# Tuning a minibinder against GreB

The target is the transcription elongation factor GreB from an unclassified Anaeromyxobacter.

Target sequence: MKKGETPIKPTQPGSPLRYITPQGYRKIAAEHERIWTVLRPGIVAEVEAAAALGDRSENAEYIYGKRKLRELDRRLRFLSELMDGLTVLDPKPHPTGKAYFGAWVVVEDDEGEERAYRLVGPDEADASAGYISVDAPLGRALLGKAEGDRARVQRPAGKLVLTVVEVRWTPPHPGSTPR

Starting minibinder: MLSEKEKKKILDAVKKTYEEMKKASKGEVSEAAIEMLLVNQIQNTKDLSAEEIIKALEELLEEFKKYLAQ

Folding the sequences together gives this model.
């Protein structure tokens, strides 16, 4: 079991939860659309131009372009399969005030530092944005907590104790970021 | 109010996801995770008042605990 969470891997075995926010889904779909409508056609045009100029003088550009095209096609296939497997959930406030999927959780550590995290699906987790997966140790520790509750997380660096200051369903402040 | 058919559908969906999570996590699935699965299914099945959601969650969680005791 993977208790000491690493960055989310798209094909990691044993991560059955395929929930994603609408915003997370749109980001994945936008990457797919950009590759399909912009990047791939651009590479195709470059490959065709290289082929038209002759074998010897353009082989390196042709070979590079063909490799890039295969990379893009692999990425498109991956994104399509990912999107097919996702369940898009629009988060709604929970009447008990407990933190569940899509909630923002404002916490305070034992040094008095406040941070905000959002509980999200594994496929949209982003530590730099404060988006933590409900599958990750920190996400699991915060899941089900309400204002005033304490959460304990065991990490390689030691035990982390967090106190929940607030649970909200909108970002805490414009420009608020974790750490 | 959720019908008996709706409750059964929710429980079946949550049981399926629970069993997949249990397989992946050495049999450890927290009660908070089970509550999350139930709440998500309840709120995505029908527009309910806050009181109705709480009541449905309590009822379905109790039923799910009976399933776990098997």
């Amino acid at each position: 079991m993977k208790k000491g969470e690493t960055p989310i891997k798209p094909t990691q075995p044993g991560s059955p939860l395929r929930y994603i926010t609408p915003q997370g889904y749109r980001k994945i779909a936008a990457e797919h659309e950009r590759i399909w409508t912009v990047l791939r056609p651009g590479i195709v045009a470059e490959v065709e131009a290289a082929a038209a100029l002759g074998d010897r003088s353009e082989n390196a550009e042709y070979i590079y372009g063909k490799r890039k095209l295969r990379e893009l096609d692999r990425r498109l296939r991956f994104l399509s399969e990912l999107m097919d497997g996702l369940t898009v959930l629009d988060p709604k406030p929970h009447p008990t005030g407990k933190a569940y999927f899509g909630a923002w959780v404002v916490v305070e550590d034992d040094e008095g530092e406040e941070r905000a995290y959002r509980l999200v699906g594994p496929d949209e987790a982003d530590a730099s944005a404060g988006y933590i997966s409900v599958d990750a140790p920190l996400g699991r520790a915060l899941l089900g907590k309400a204002e005033g509750d304490r959460a304990r997380v065991q990490r390689p660096a030691g035990k982390l104790v967090l106190t929940v200051v607030e649970v909200r369903w909108t970002p805490p402040h414009p420009g608020s970021t974790p750490r | 109010m959720l019908s008996e058919k709706e409750k059964k559908k929710i429980l079946d969906a949550v049981k399926k996801t629970y069993e997949e999570m249990k397989k992946a996590s050495k049999g450890e699935v927290s009660e908070a995770a089970i509550e999350m699965l139930l709440v998500n299914q309840i709120q995505n099945t029908k527009d309910l008042s806050a009181e109705e959601i709480i009541k449905a969650l309590e009822e379905l969680l109790e039923e799910f605990k009976k399933y776990l005791a098997q």

All structures and effects described here come from model predictions, and none has been tested by experiment.

## The middle of the binder's second helix

The first design paired E35D with L37N and was predicted to diminish binding sharply. The binder's Glu35 had formed a salt bridge with the target's Lys98 and both hydrogen-bonded to and rested against Tyr100, while Leu37 lay on the target's Tyr19. The variant could not be placed reliably. Aspartate keeps the charge but has less reach, and asparagine makes a greasy contact polar, so either could be responsible.

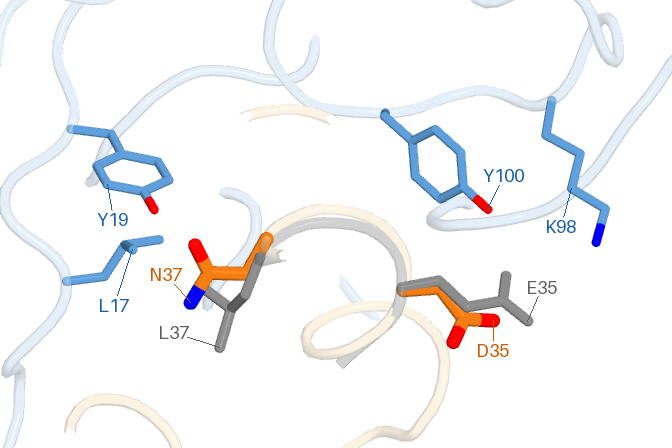
E35D and L37N laid onto the starting pose, with old side chains in gray, new ones in orange and the target's Leu17, Tyr19, Lys98 and Tyr100 in blue. In every panel, a dashed line is a polar contact in that particular model; the discussion ignores those that don't recur across predictions.

N44Q left predicted binding essentially unchanged. The longer glutamine settled against the target's Leu89, which asparagine had only grazed, but the starting design stayed in the lead.

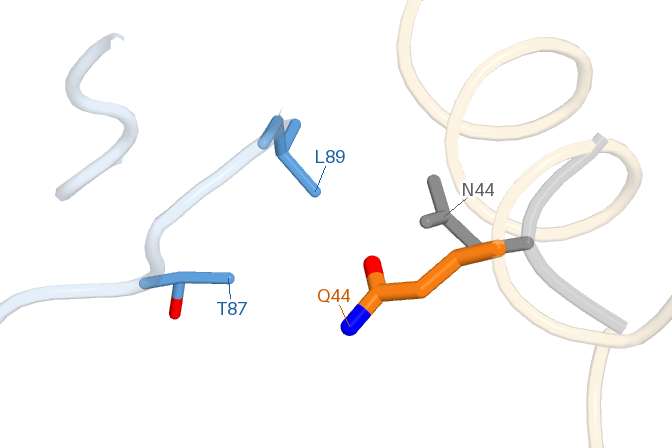
N44Q beside the target's Thr87 and Leu89.

N40I was predicted to boost binding and became the current lead. Both side chains sat against the target's Tyr19 and Leu89, but nonpolar isoleucine probably suits an aromatic ring and a leucine better than an amide does. The gain came even though the binder's Glu35 stopped packing against Tyr100, keeping only its polar bonds.

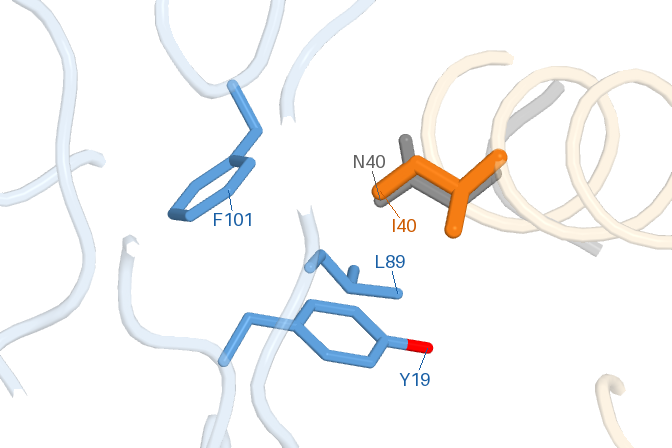
N40I with the target's Tyr19, Leu89 and Phe101.

## Around the target's Tyr100 and Lys92

Combining E35A and M36F greatly diminished predicted binding, and no dependable pose emerged. Alanine cannot make Glu35's bonds to the target's Lys98 and Tyr100. The binder's Met36 had nestled among the target's Leu17, Tyr100, Phe101 and Val134, where a rigid ring may fit less readily than a flexible chain. The two effects could not be separated.

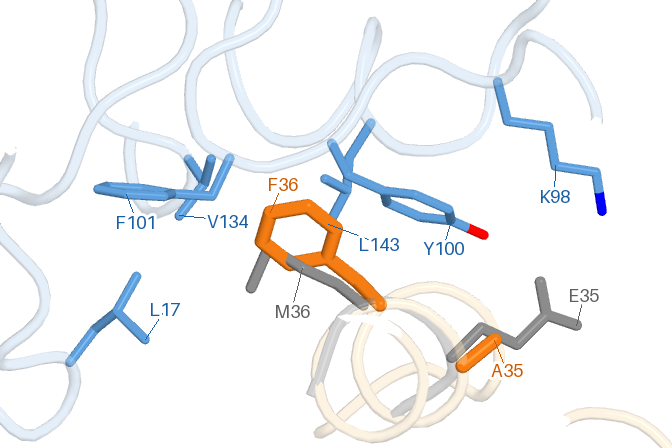
E35A and M36F laid onto the lead's pose, near the target's Lys98, Tyr100, Phe101 and Val134.

A33D with Q43R was also predicted to diminish binding severely. The binder's Ala33 had just brushed the target's Leu143. Gln43 had lain against the target's Lys92, hydrogen-bonding to it through its own backbone, and had also bonded to the backbone of Pro93. The variant's position was uncertain, but an acid beside a leucine and a positive charge beside a lysine are both plausible liabilities.

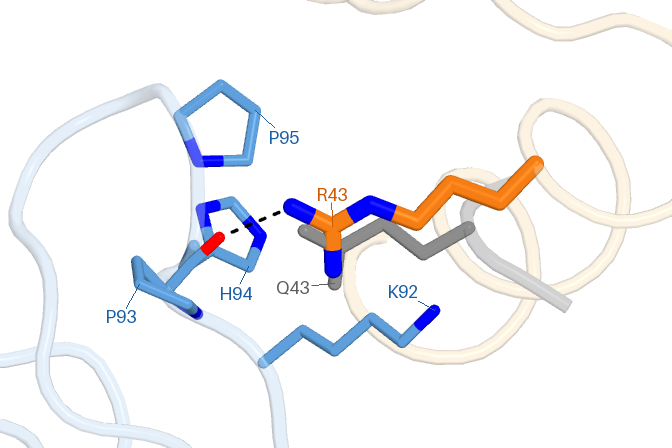
Q43R near the target's Lys92, Pro93, His94 and Pro95.

For M21Y with E35W, the prediction was a steep fall in binding. Met21, on the binder's first helix, had rested on the target's Pro16, and Glu35 had held Lys98 and Tyr100. With no credible pose, the cause remained open, although both mutations added bulk and tryptophan cannot form a salt bridge.

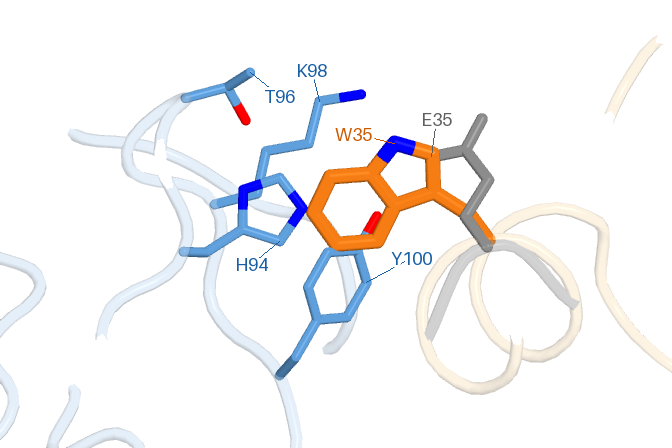
E35W laid onto the lead's pose, with the target's His94, Thr96, Lys98 and Tyr100.

## Along the second helix, from Leu89 to Leu143 of the target

V39H together with N44Q was predicted to boost binding, and both were carried into the new lead. The binder's His39 lay against the target's His94, as valine had, and Gln44 reached Leu89. Elsewhere, Glu35 regained its packing on Tyr100, while Gln43 gave up its hydrogen bonds to Lys92 and Pro93. The earlier neutral result for N44Q points toward the histidine, but that test lacked Ile40, so the credit stays with the pair.

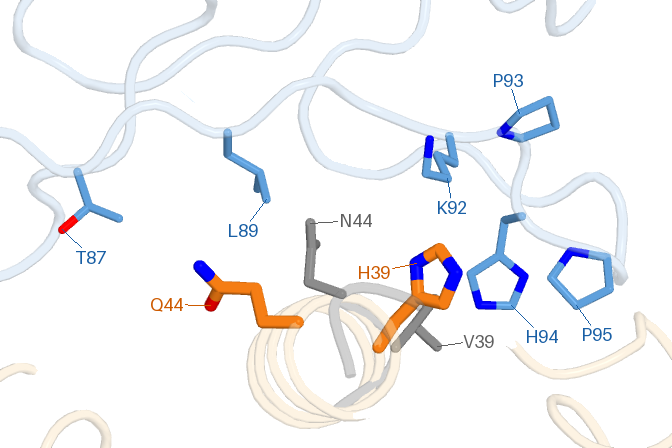
V39H and N44Q with the target's Leu89, Lys92, Pro93 and His94.

L37Y was predicted to diminish binding markedly. The binder's Leu37 only skimmed the target's Leu17 and Tyr19 in the current lead, and tyrosine made no lasting contact at all, although the binder's Thr17 now met the target's Leu17. These small changes do not explain so large a loss.

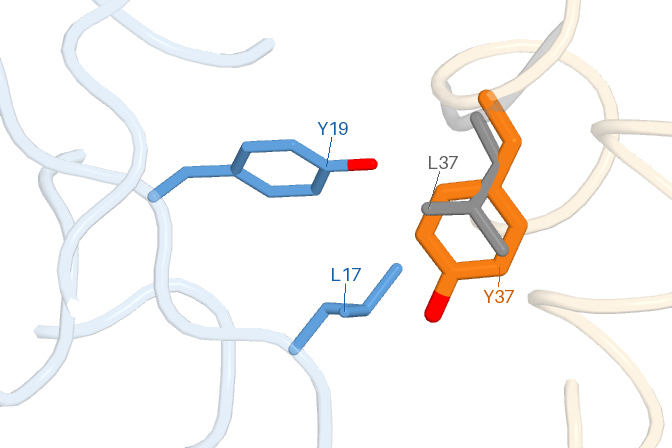
L37Y near the target's Leu17 and Tyr19.

Removing a single methyl group with A32G caused a large drop in predicted binding. The binder's Ala32 had sat against the target's Leu143, whereas glycine made only glancing contact with Tyr100, Leu143 and Gly144. The mutation probably cost a snug nonpolar fit, and glycine also tends to destabilize helices.

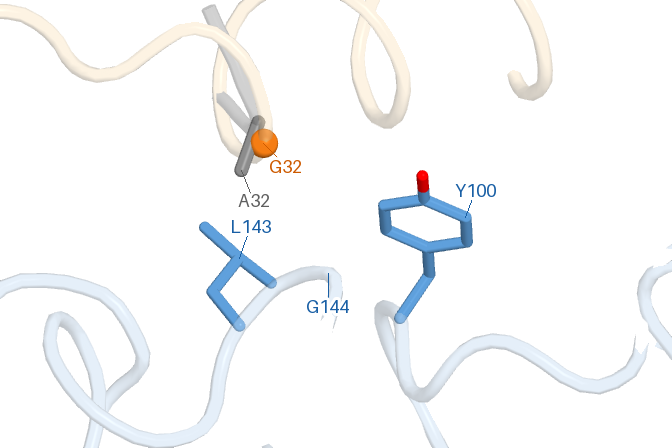
A32G with the target's Tyr100, Leu143 and Gly144.

Q41M was predicted to diminish binding, though less drastically. The binder's Gln41 had lightly touched the target's Tyr19, and methionine found no stable partner. A polar side chain may suit this spot better, but so faint a contact is thin evidence.

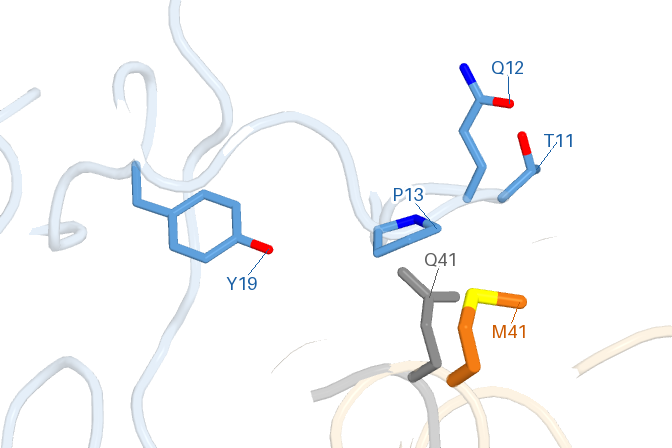
Q41M with the target's Thr11, Gln12, Pro13 and Tyr19.

## The patch at the target's Lys98, Tyr100 and Phe101

The design carrying E35V and M36I was predicted to diminish binding heavily and had no well-defined pose. Valine removed the acid that engaged the target's Lys98 and Tyr100. Isoleucine is hydrophobic like methionine, but it is shorter and branches near the backbone, so it may not reach Tyr100, Phe101 and Val134 in the same way.

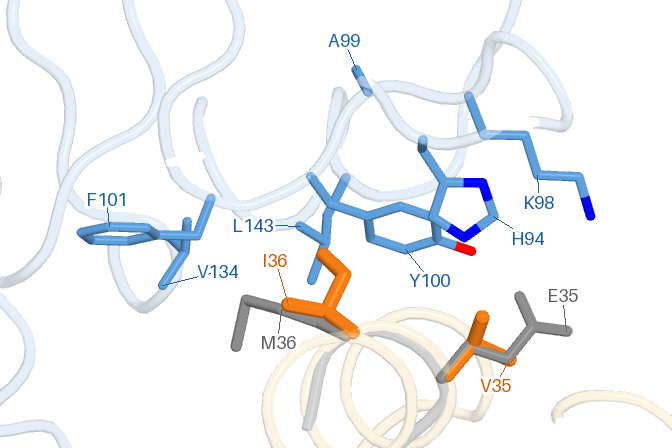
E35V and M36I laid onto the lead's pose, near the target's Lys98, Tyr100, Phe101 and Val134.

Pairing M36I with Q43Y likewise brought a major loss of predicted binding. The binder's Glu35 was intact this time, yet the variant still could not be positioned with confidence. That adds to the suspicion that Met36 fits its hydrophobic patch unusually well, although tyrosine could also have disturbed the site where Gln43 lay on the target's Lys92.

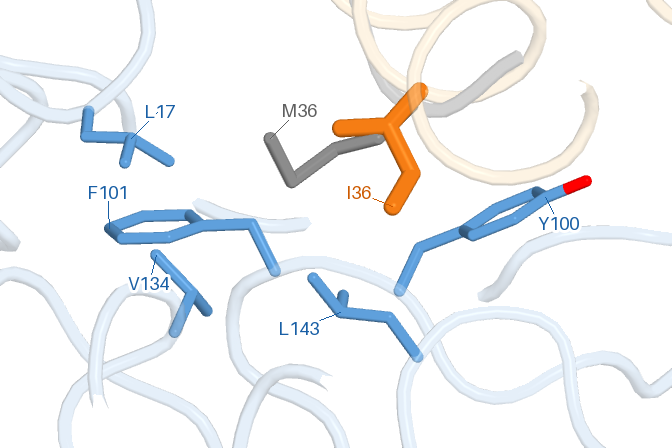
M36I among the target's Leu17, Tyr100, Phe101, Val134 and Leu143.

E35L alone was predicted to diminish binding drastically, leaving no trustworthy pose. Leucine is close to glutamate in size but offers neither a charge for the target's Lys98 nor a hydrogen-bond acceptor for Tyr100. This design isolated the position, and it suggests that losing Glu35's polar bonds could have been enough to undo the earlier pairs that replaced it.

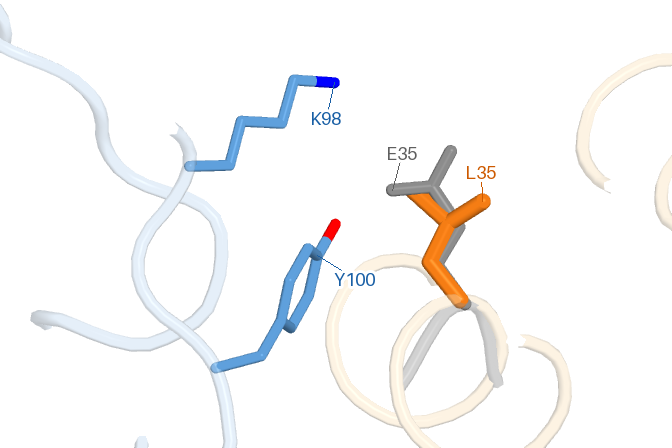
E35L laid onto the lead's pose, beside the target's Lys98 and Tyr100.

## Facing the target's His94 loop

E20V with H39L was predicted to diminish binding. The pose shifted, and binder position 20, on the first helix, moved from the target's Pro16 to Gln12. Leu39 kept the contact with His94 and added Tyr100. The binder's Thr17 and Leu37 came to rest on Pro16, and its Ala50 on Pro95, while Met21 left the target's Leu17. The new contacts evidently did not pay for what was lost, and neither mutation could be blamed alone.

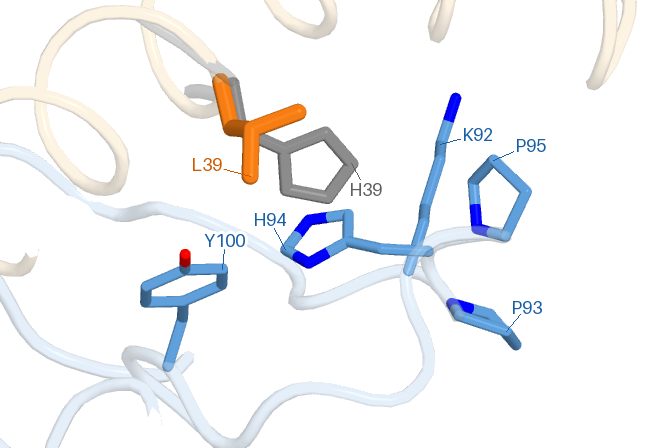
H39L with the target's Lys92, Pro93, His94, Pro95 and Tyr100.

A33M with H39S was predicted to boost binding, and this design took the lead. Where the binder's Ala33 had hardly reached the target's Leu143, methionine lay against both Leu143 and Val134. Ser39 replaced packing against His94 with a hydrogen bond to it. The binder's Ala50 also met Pro95, while Met21 lost its contact with the target's Leu17 and Gln43 its contact with Lys92. Both the wider hydrophobic cover and the new polar bond may have helped.

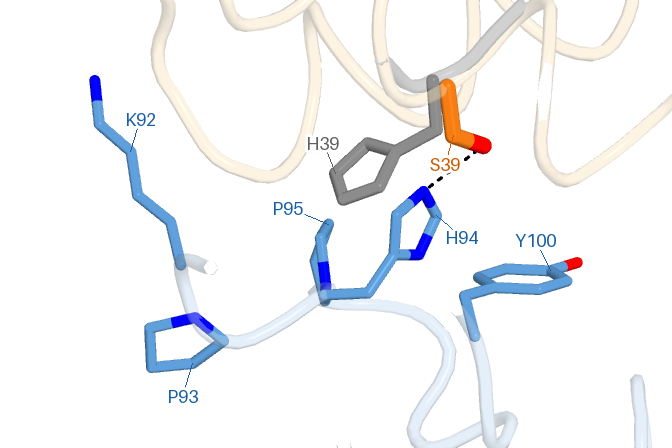
H39S with the target's Lys92, Pro93, His94, Pro95 and Tyr100.

## The assembled interface

That design was the best overall. It carried A33M, V39S, N40I and N44Q relative to the start, had a confidently modelled interface and was predicted to bind far better.

Final minibinder: MLSEKEKKKILDAVKKTYEEMKKASKGEVSEAMIEMLLSIQIQQTKDLSAEEIIKALEELLEEFKKYLAQ

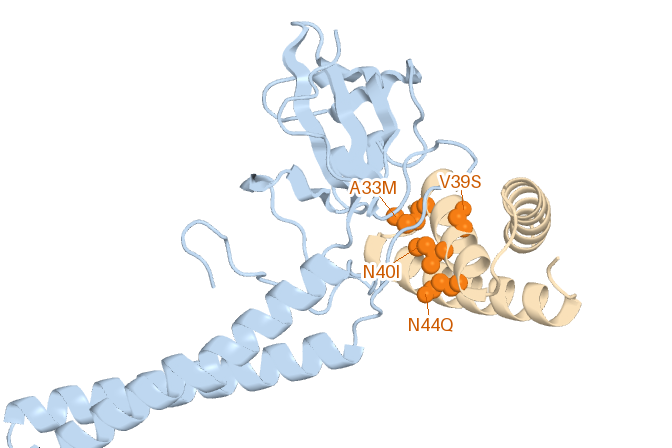
The final complex, with GreB in pale blue, the binder in pale orange and the side chains that differ from the start as orange spheres.

The predictions favor a binder whose second helix carries the interface against a site made mostly of GreB's loops. The clearest requirement is glutamate at binder position 35, bonded to the target's Lys98 and Tyr100. Beside it, the flexible Met36 covers the target's Leu17, Tyr100, Phe101, Val134 and Leu143. Every design that replaced it fared badly, though always with a second mutation present. The binder's Ala32 and Met33 extend this nonpolar face over Leu143, and isoleucine is preferred to asparagine at position 40, against the target's Tyr19 and Leu89.

Around this core, the favored design uses the binder's Ser39 and Gln41 to hydrogen-bond to the target's His94 and Tyr19, and Gln44 to reach Leu89. Position 39 accepted several kinds of side chain. The flanking helices add support, with the binder's Glu20 and Met21 on the target's Pro16, and Ala50, Ile53 and Ile54 on Pro95.

The predictions argue against replacing the binder's Glu35, and against glycine at 32, tyrosine at 37 and methionine at 41. Aspartate at 33, asparagine at 37, and arginine or tyrosine at 43 also deserve caution, although they were seen only in pairs.